Scientist: The surface this minibinder covers is mostly β-strand, with some adjoining loops, on a DUF6265 domain-containing protein from Brevundimonas.

The target sequence, possibly a single domain, is: MSLLPALAAALLTTTTPAQDPVTGLGWMSGYWLDCSDGREASETWTDPRQGLMAGHAVTVSSQGRVGFELAFIATLPDGGAAYVVKPSGQDEVRFTLTEQGEDFVVFSNPDNDFPTHIRYERDGDGLKARIEGEIAGTLRSVEWRFDAAPLNARCAQS

The 65-residue starting binder is: VVYMQEEKQLDVIRSVYIIELKRTGKTGNLEEKLARLREVVYEQIGKHKMKPFKEFTKIILDLLK

Computed backbone of the complex, before any changes:
Amino acid sequence: MSLLPALAAALLTTTTPAQDPVTGLGWMSGYWLDCSDGREASETWTDPRQGLMAGHAVTVSSQGRVGFELAFIATLPDGGAAYVVKPSGQDEVRFTLTEQGEDFVVFSNPDNDFPTHIRYERDGDGLKARIEGEIAGTLRSVEWRFDAAPLNARCAQS
Amino acid sequence: VVYMQEEKQLDVIRSVYIIELKRTGKTGNLEEKLARLREVVYEQIGKHKMKPFKEFTKIILDLLK
């Protein structure tokens, strides 16, 4: 009489969601290079594996000053995701996934000084990154436009 | 992308300073004021490993007098 309802309930209770927002971020994987204005920025991201992507960035200013970041994007126990970044000379900061589409993702931390929002977006074969926040009461943003490049490629020197 | 090269930090701070100069009517000698801002900002970046933008508000207010 009630085997069908019990089976349906059991199937609902045994479906451990593999609702993994990190799996949808495969378009971020690769080596990415931005050569704007005499500056060099690179980012590297692994493919998504078991709810994790690991990454790093190295930047060289027009004056030759170097910086770096270590980062990962990971699934949270509640089924969301976090972007965790350790910039050179600074403490680790965590941002929580707040928006995601097929071609973009936003991580937010309203308590951070700057930025409060990190956005990555697929742009054809390239990658756009944008950070945003308020500075002295004014909304500001900073952008990068990366091209896919062979691993460890450098900007051309002239 | 949270770490910013000093040029991007300067660009952000410079844009805020220009807005404040216009708001207060102090746009005379703009090139000299921006050169001074650049000098001060790069000195502060060199002093602090952590470059919190909150601290640049004080610098902007000091440069406005």

Colleague: The structures are computed models, so every effect on binding is a prediction rather than a measurement.

Scientist: What do V2R and M4Y do together in the binder's N-terminal loop?

Colleague: The variant ranks lower than the start, which remains the incumbent. Neither is placed reliably on the target, so contacts cannot explain why.

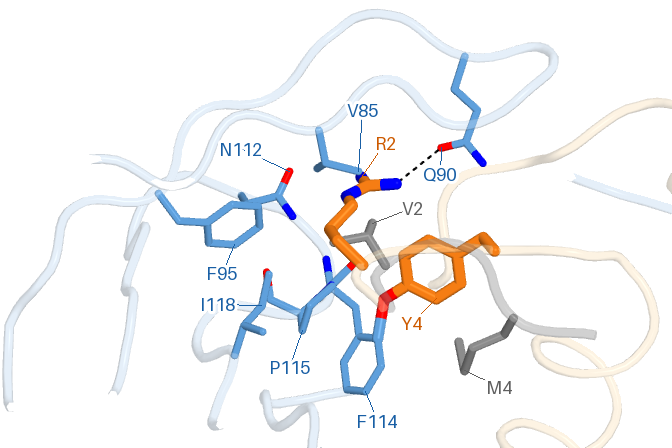
V2R and M4Y, with old side chains gray, new ones orange, and target residues including F95 and F114 blue. These views use one predicted model apiece and draw its polar contacts as dashes; the description keeps to bonds found in a majority of the models.

Scientist: And P52N, in the loop before helix 3?

Colleague: The ranking is essentially unchanged. Placement stays uncertain with either residue, and proline is kept.

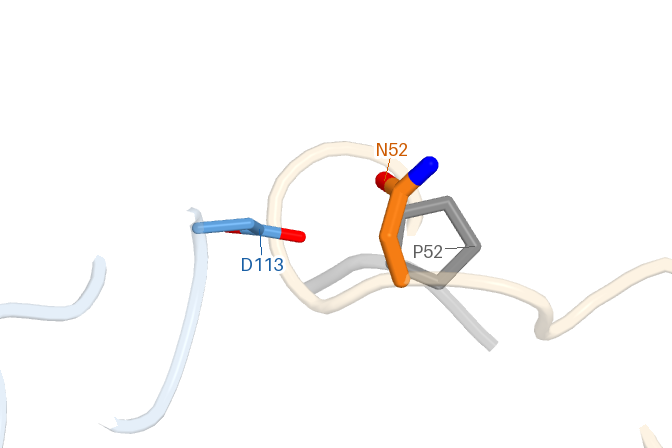
P52N with target D113.

Scientist: What about V2Y?

Colleague: It ranks about level, so valine stays. This variant does have a defined position: tyrosine lies against target V85, P87, V93, F95 and P115, hydrogen-bonding to N112 and, through its backbone, E69. Those contacts bring no evident advantage.

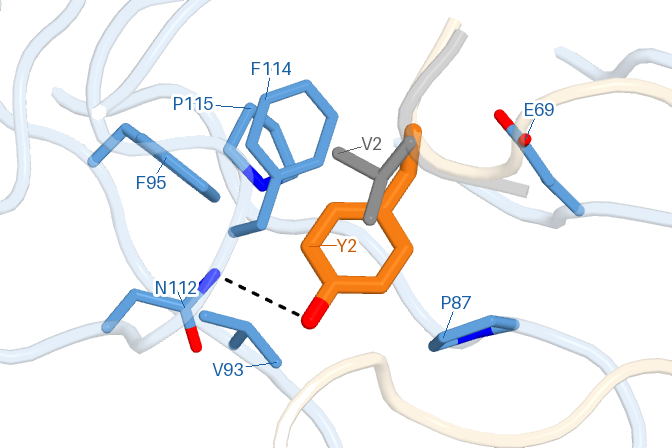
V2Y with target E69, F95 and N112.

Scientist: Further along that loop, Q5Y?

Colleague: It is inferior by the score and is dropped. The binder's position is too uncertain to suggest a cause.

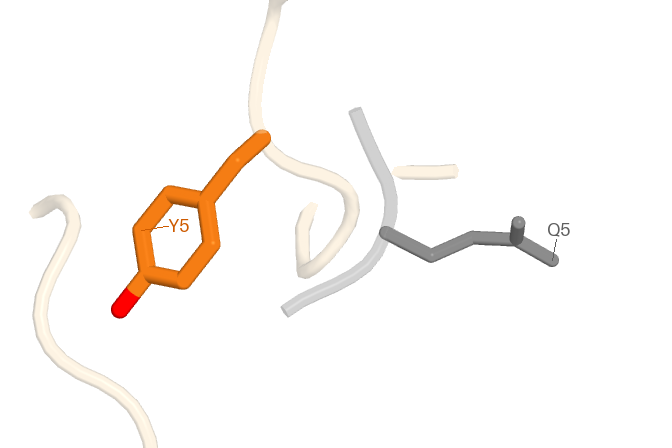
Q5Y, with the old binder laid onto the new pose and no target residue close enough to draw.

Scientist: How does E7L fare in helix 1?

Colleague: It ranks below the start. A hydrophobic side chain replaces an acid, but there are no dependable contacts to interpret.

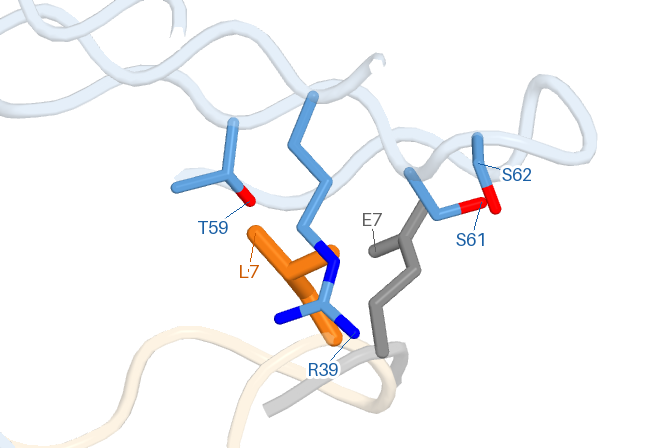
E7L with target R39, T59 and S61, the old binder overlaid on the new pose.

Scientist: And the small, polar option, E7T?

Colleague: That also ranks lower, again without a trustworthy placement. Both substitutions remove a negative charge, which may matter, and the start remains the incumbent.

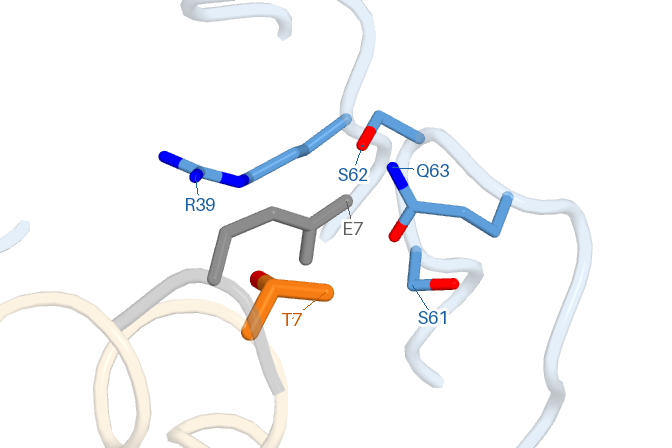
E7T with target R39, S61 and Q63.

Scientist: What happens with V1R, at the binder's tip?

Colleague: The modelled interface improves greatly, making this the incumbent. Where valine had no reliable position, arginine forms a salt bridge with target E43, hydrogen-bonds to the S42 backbone and rests against A129, W144 and F146. Its own backbone bonds to target Y83 and Y120. A long side chain ending in a positive charge plausibly anchors the binder in this aromatic, acidic site.

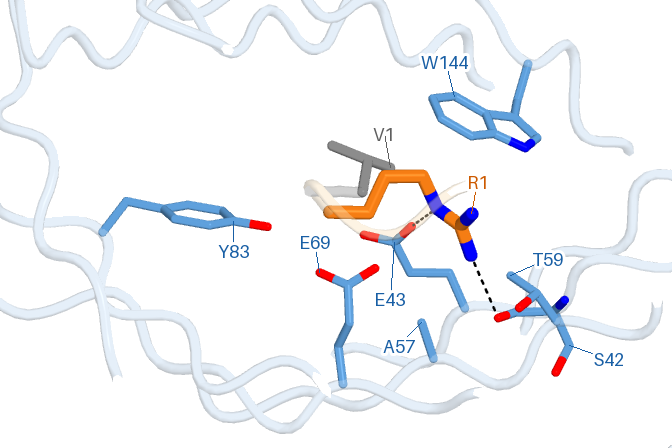
V1R with target S42, E43, Y83 and W144.

Scientist: What about M50G, in the loop preceding helix 3?

Colleague: It ranks far higher and is carried forward. Methionine lay against target Q90 and made a backbone hydrogen bond to it, whereas glycine only grazes G89 and Q90. Elsewhere, binder E6 meets target Q63, binder P52 meets target D113, and binder K54 bonds to the backbone of target E134. Binder Q5 loses its bond to the backbone of target E40. Less bulk or more flexibility may let neighboring segments settle.

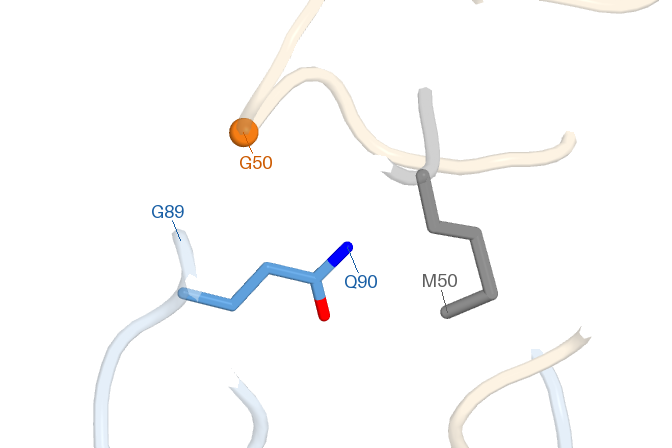
M50G with target G89 and Q90, the old binder superimposed on the new pose.

Scientist: Suppose Q5D in the N-terminal loop accompanies K8Q in helix 1?

Colleague: The pair is superior by the score, and both are kept. Binder D5 gives up glutamine's hydrogen bond to target W144, stays against S61 and forms a salt bridge with R39. Binder Q8 removes a positive charge near that arginine and still contacts target V142 and W144, though lysine's bond to the E143 backbone goes.

Binder R1 also gains a hydrogen bond to target T59, and binder Y42 reaches target Q63, while binder E6 and E7 lose some packing. Better charge matching around target R39 is a likely reason, but neither substitution can be credited alone.

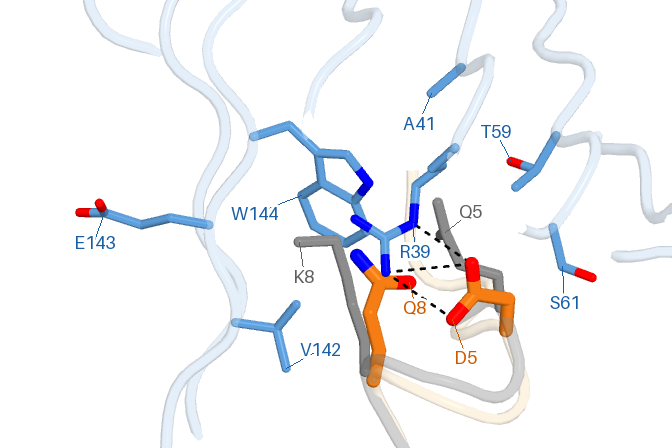
Q5D and K8Q with target R39, S61, V142 and W144.

Scientist: How about R1Y with M4L?

Colleague: The modelled interface deteriorates sharply, so the incumbent stands. Tyrosine preserves the hydrogen bonds to target T59, Y83 and Y120 and reaches A57 and E69, but loses the E43 salt bridge and contact with A129 and F146. Leucine keeps target F114 and V142 while exchanging I131 for W144. Losing the charge pair could be costly, though the two effects cannot be separated.

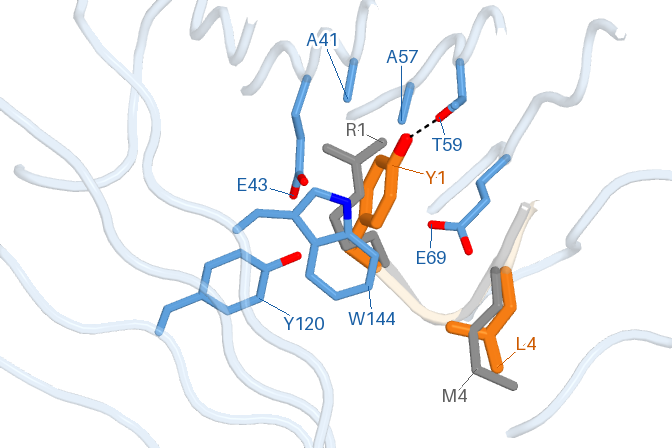
R1Y and M4L with target E43, T59, Y120 and W144.

Scientist: What do V12I and K22E do in helix 1?

Colleague: The ranking hardly moves, and neither is kept. Isoleucine adds target F114 to valine's contact with R140, but binder V16 loses target I135, perhaps offsetting that. Binder position 22 has no persistent target contact with either charge.

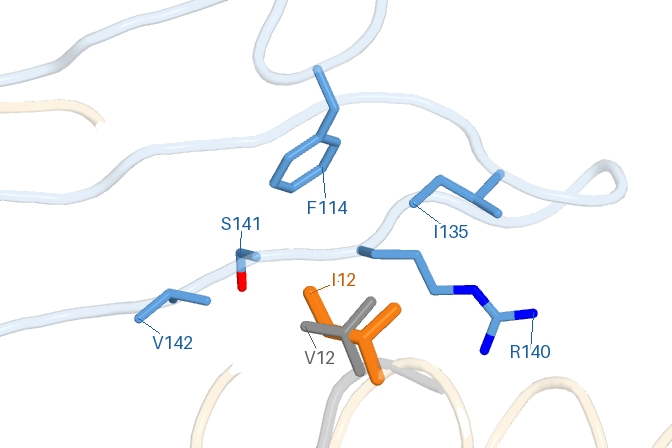
V12I with target F114, I135 and R140.

Scientist: And T57V in helix 3?

Colleague: It is comparable by the score, so threonine stays. Threonine only brushes target I135 and valine makes no lasting contact, suggesting a peripheral position.

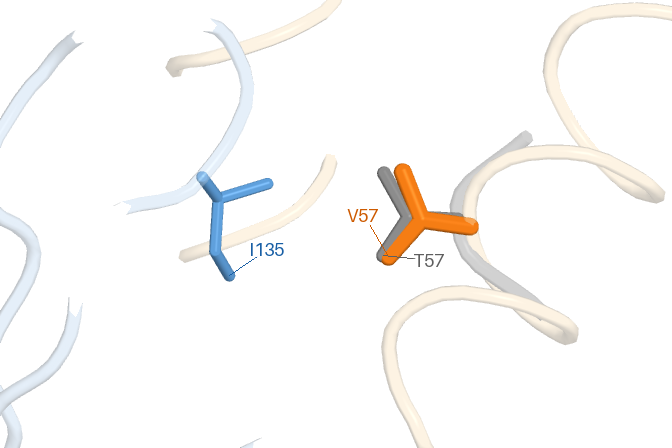
T57V with target I135.

Scientist: Back in helix 1, what does I19D do?

Colleague: This variant ranks higher and becomes the incumbent. Isoleucine rested against target T138, while aspartate forms a salt bridge with R140. Binder R1 also regains its bond to the backbone of target S42. Beside the target's arginine, an acid appears more useful than a hydrophobic contact.

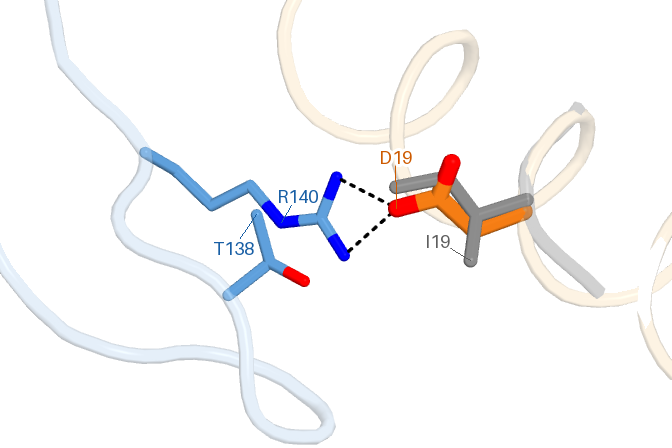
I19D with target T138 and R140.

Scientist: What if E7Q is paired with V12I?

Colleague: They rank about even with the incumbent, and neither is adopted. Binder position 7 only skims target R39 either way. Isoleucine adds target F114 and V142 to the R140 contact, and binder E6 gains a bond to the backbone of target Q63. The contacts don't explain why these additions bring no gain.

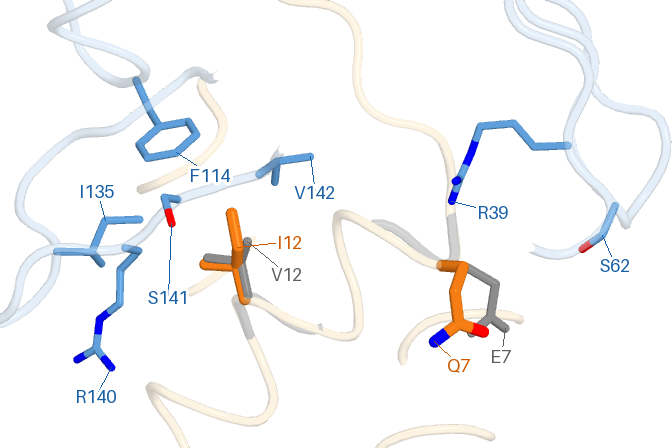
E7Q and V12I with target R39, F114, R140 and V142.

Scientist: And E6D with S15Q, both in helix 1?

Colleague: The modelled interface holds about steady, so the incumbent stays. Aspartate retains glutamate's hydrogen bond to target S61, contact with Q63 and salt bridge with R65. Binder Q15 scarcely reaches target R140, losing serine's hydrogen bonds without an apparent net cost.

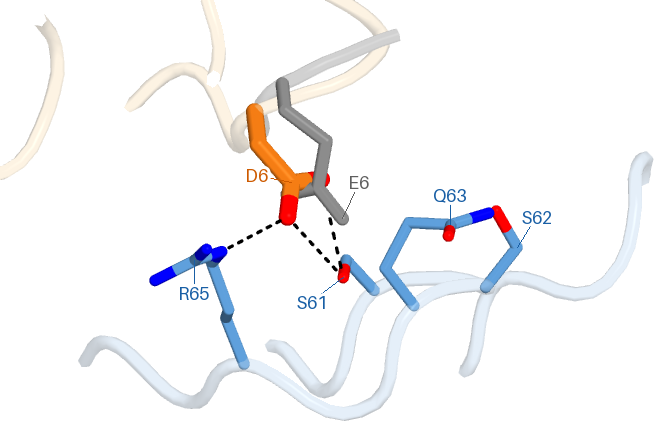
E6D with target S61, Q63 and R65.

Scientist: What does E6D do alone?

Colleague: It too ranks about the same and is not kept. The shorter acid holds the same partners and adds packing against target R65. Either acid seems to serve, which also suggests that S15Q had little effect.

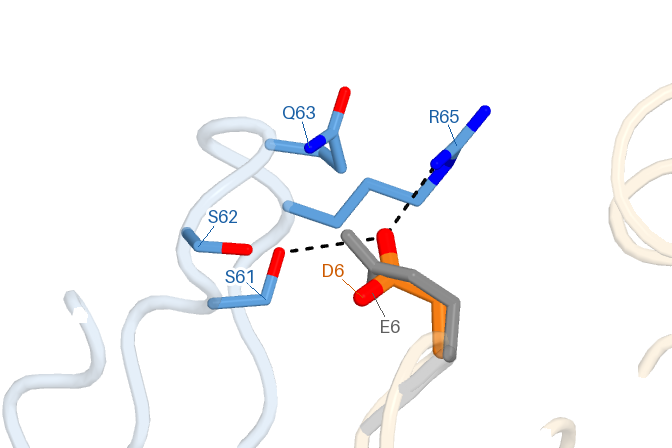
E6D alone with target S61, S62, Q63 and R65.

Scientist: How does K54R fare in helix 3?

Colleague: It is roughly tied by the score, and lysine stays. Arginine keeps the backbone hydrogen bond to target D113 and the packing against D113 and I135. It loses lysine's bond to the backbone of target E134, so that bond may be dispensable.

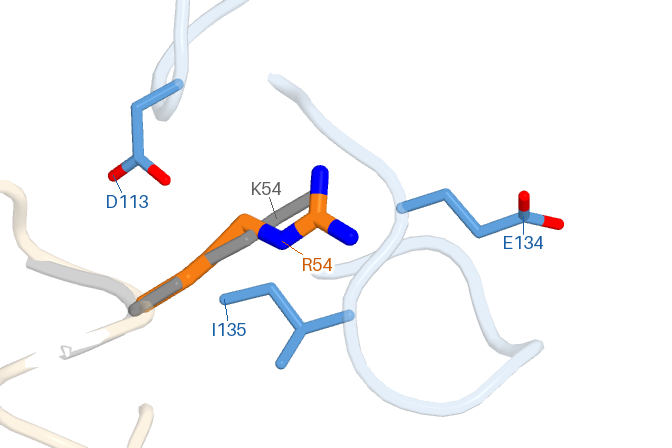
K54R with target D113, E134 and I135.

Scientist: Which design ranks highest overall?

Colleague: The one carrying V1R, Q5D, K8Q, I19D and M50G, which ranks far above the start and has a confidently predicted interface.

Its sequence is: RVYMDEEQQLDVIRSVYIDELKRTGKTGNLEEKLARLREVVYEQIGKHKGKPFKEFTKIILDLLK

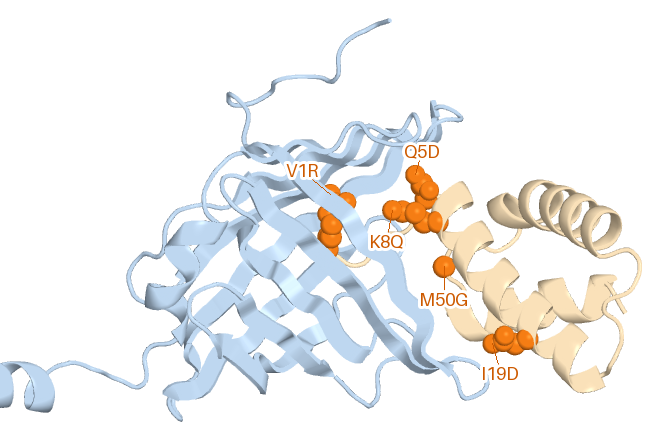
The whole final complex, with the target pale blue, the binder pale orange and side chains that differ from the start as orange spheres.

Scientist: So what does this target want from a binder?

Colleague: The predictions favor an N-terminal loop lying along the target's strands, with arginine at binder position 1 pairing with target E43 among aromatic residues. Binder V2 and Y3 make backbone hydrogen bonds to target E69. Hydrophobic side chains cover the nonpolar patches: binder V2 against target V85 and F95, binder M4 against target F114 and I131, and binder F53 against target F114 and I135.

They also favor acids at binder positions 5, 6 and 19, facing target R39, R65 and R140 respectively, with neutral glutamine at binder position 8. Glycine is preferred to methionine at binder position 50, just before the stretch that meets target D113.

The models argue against combining tyrosine at binder position 1 with leucine at 4, and probably against positive charge beside target R39. Extra contacts alone, as with isoleucine at binder position 12, need not improve predicted binding.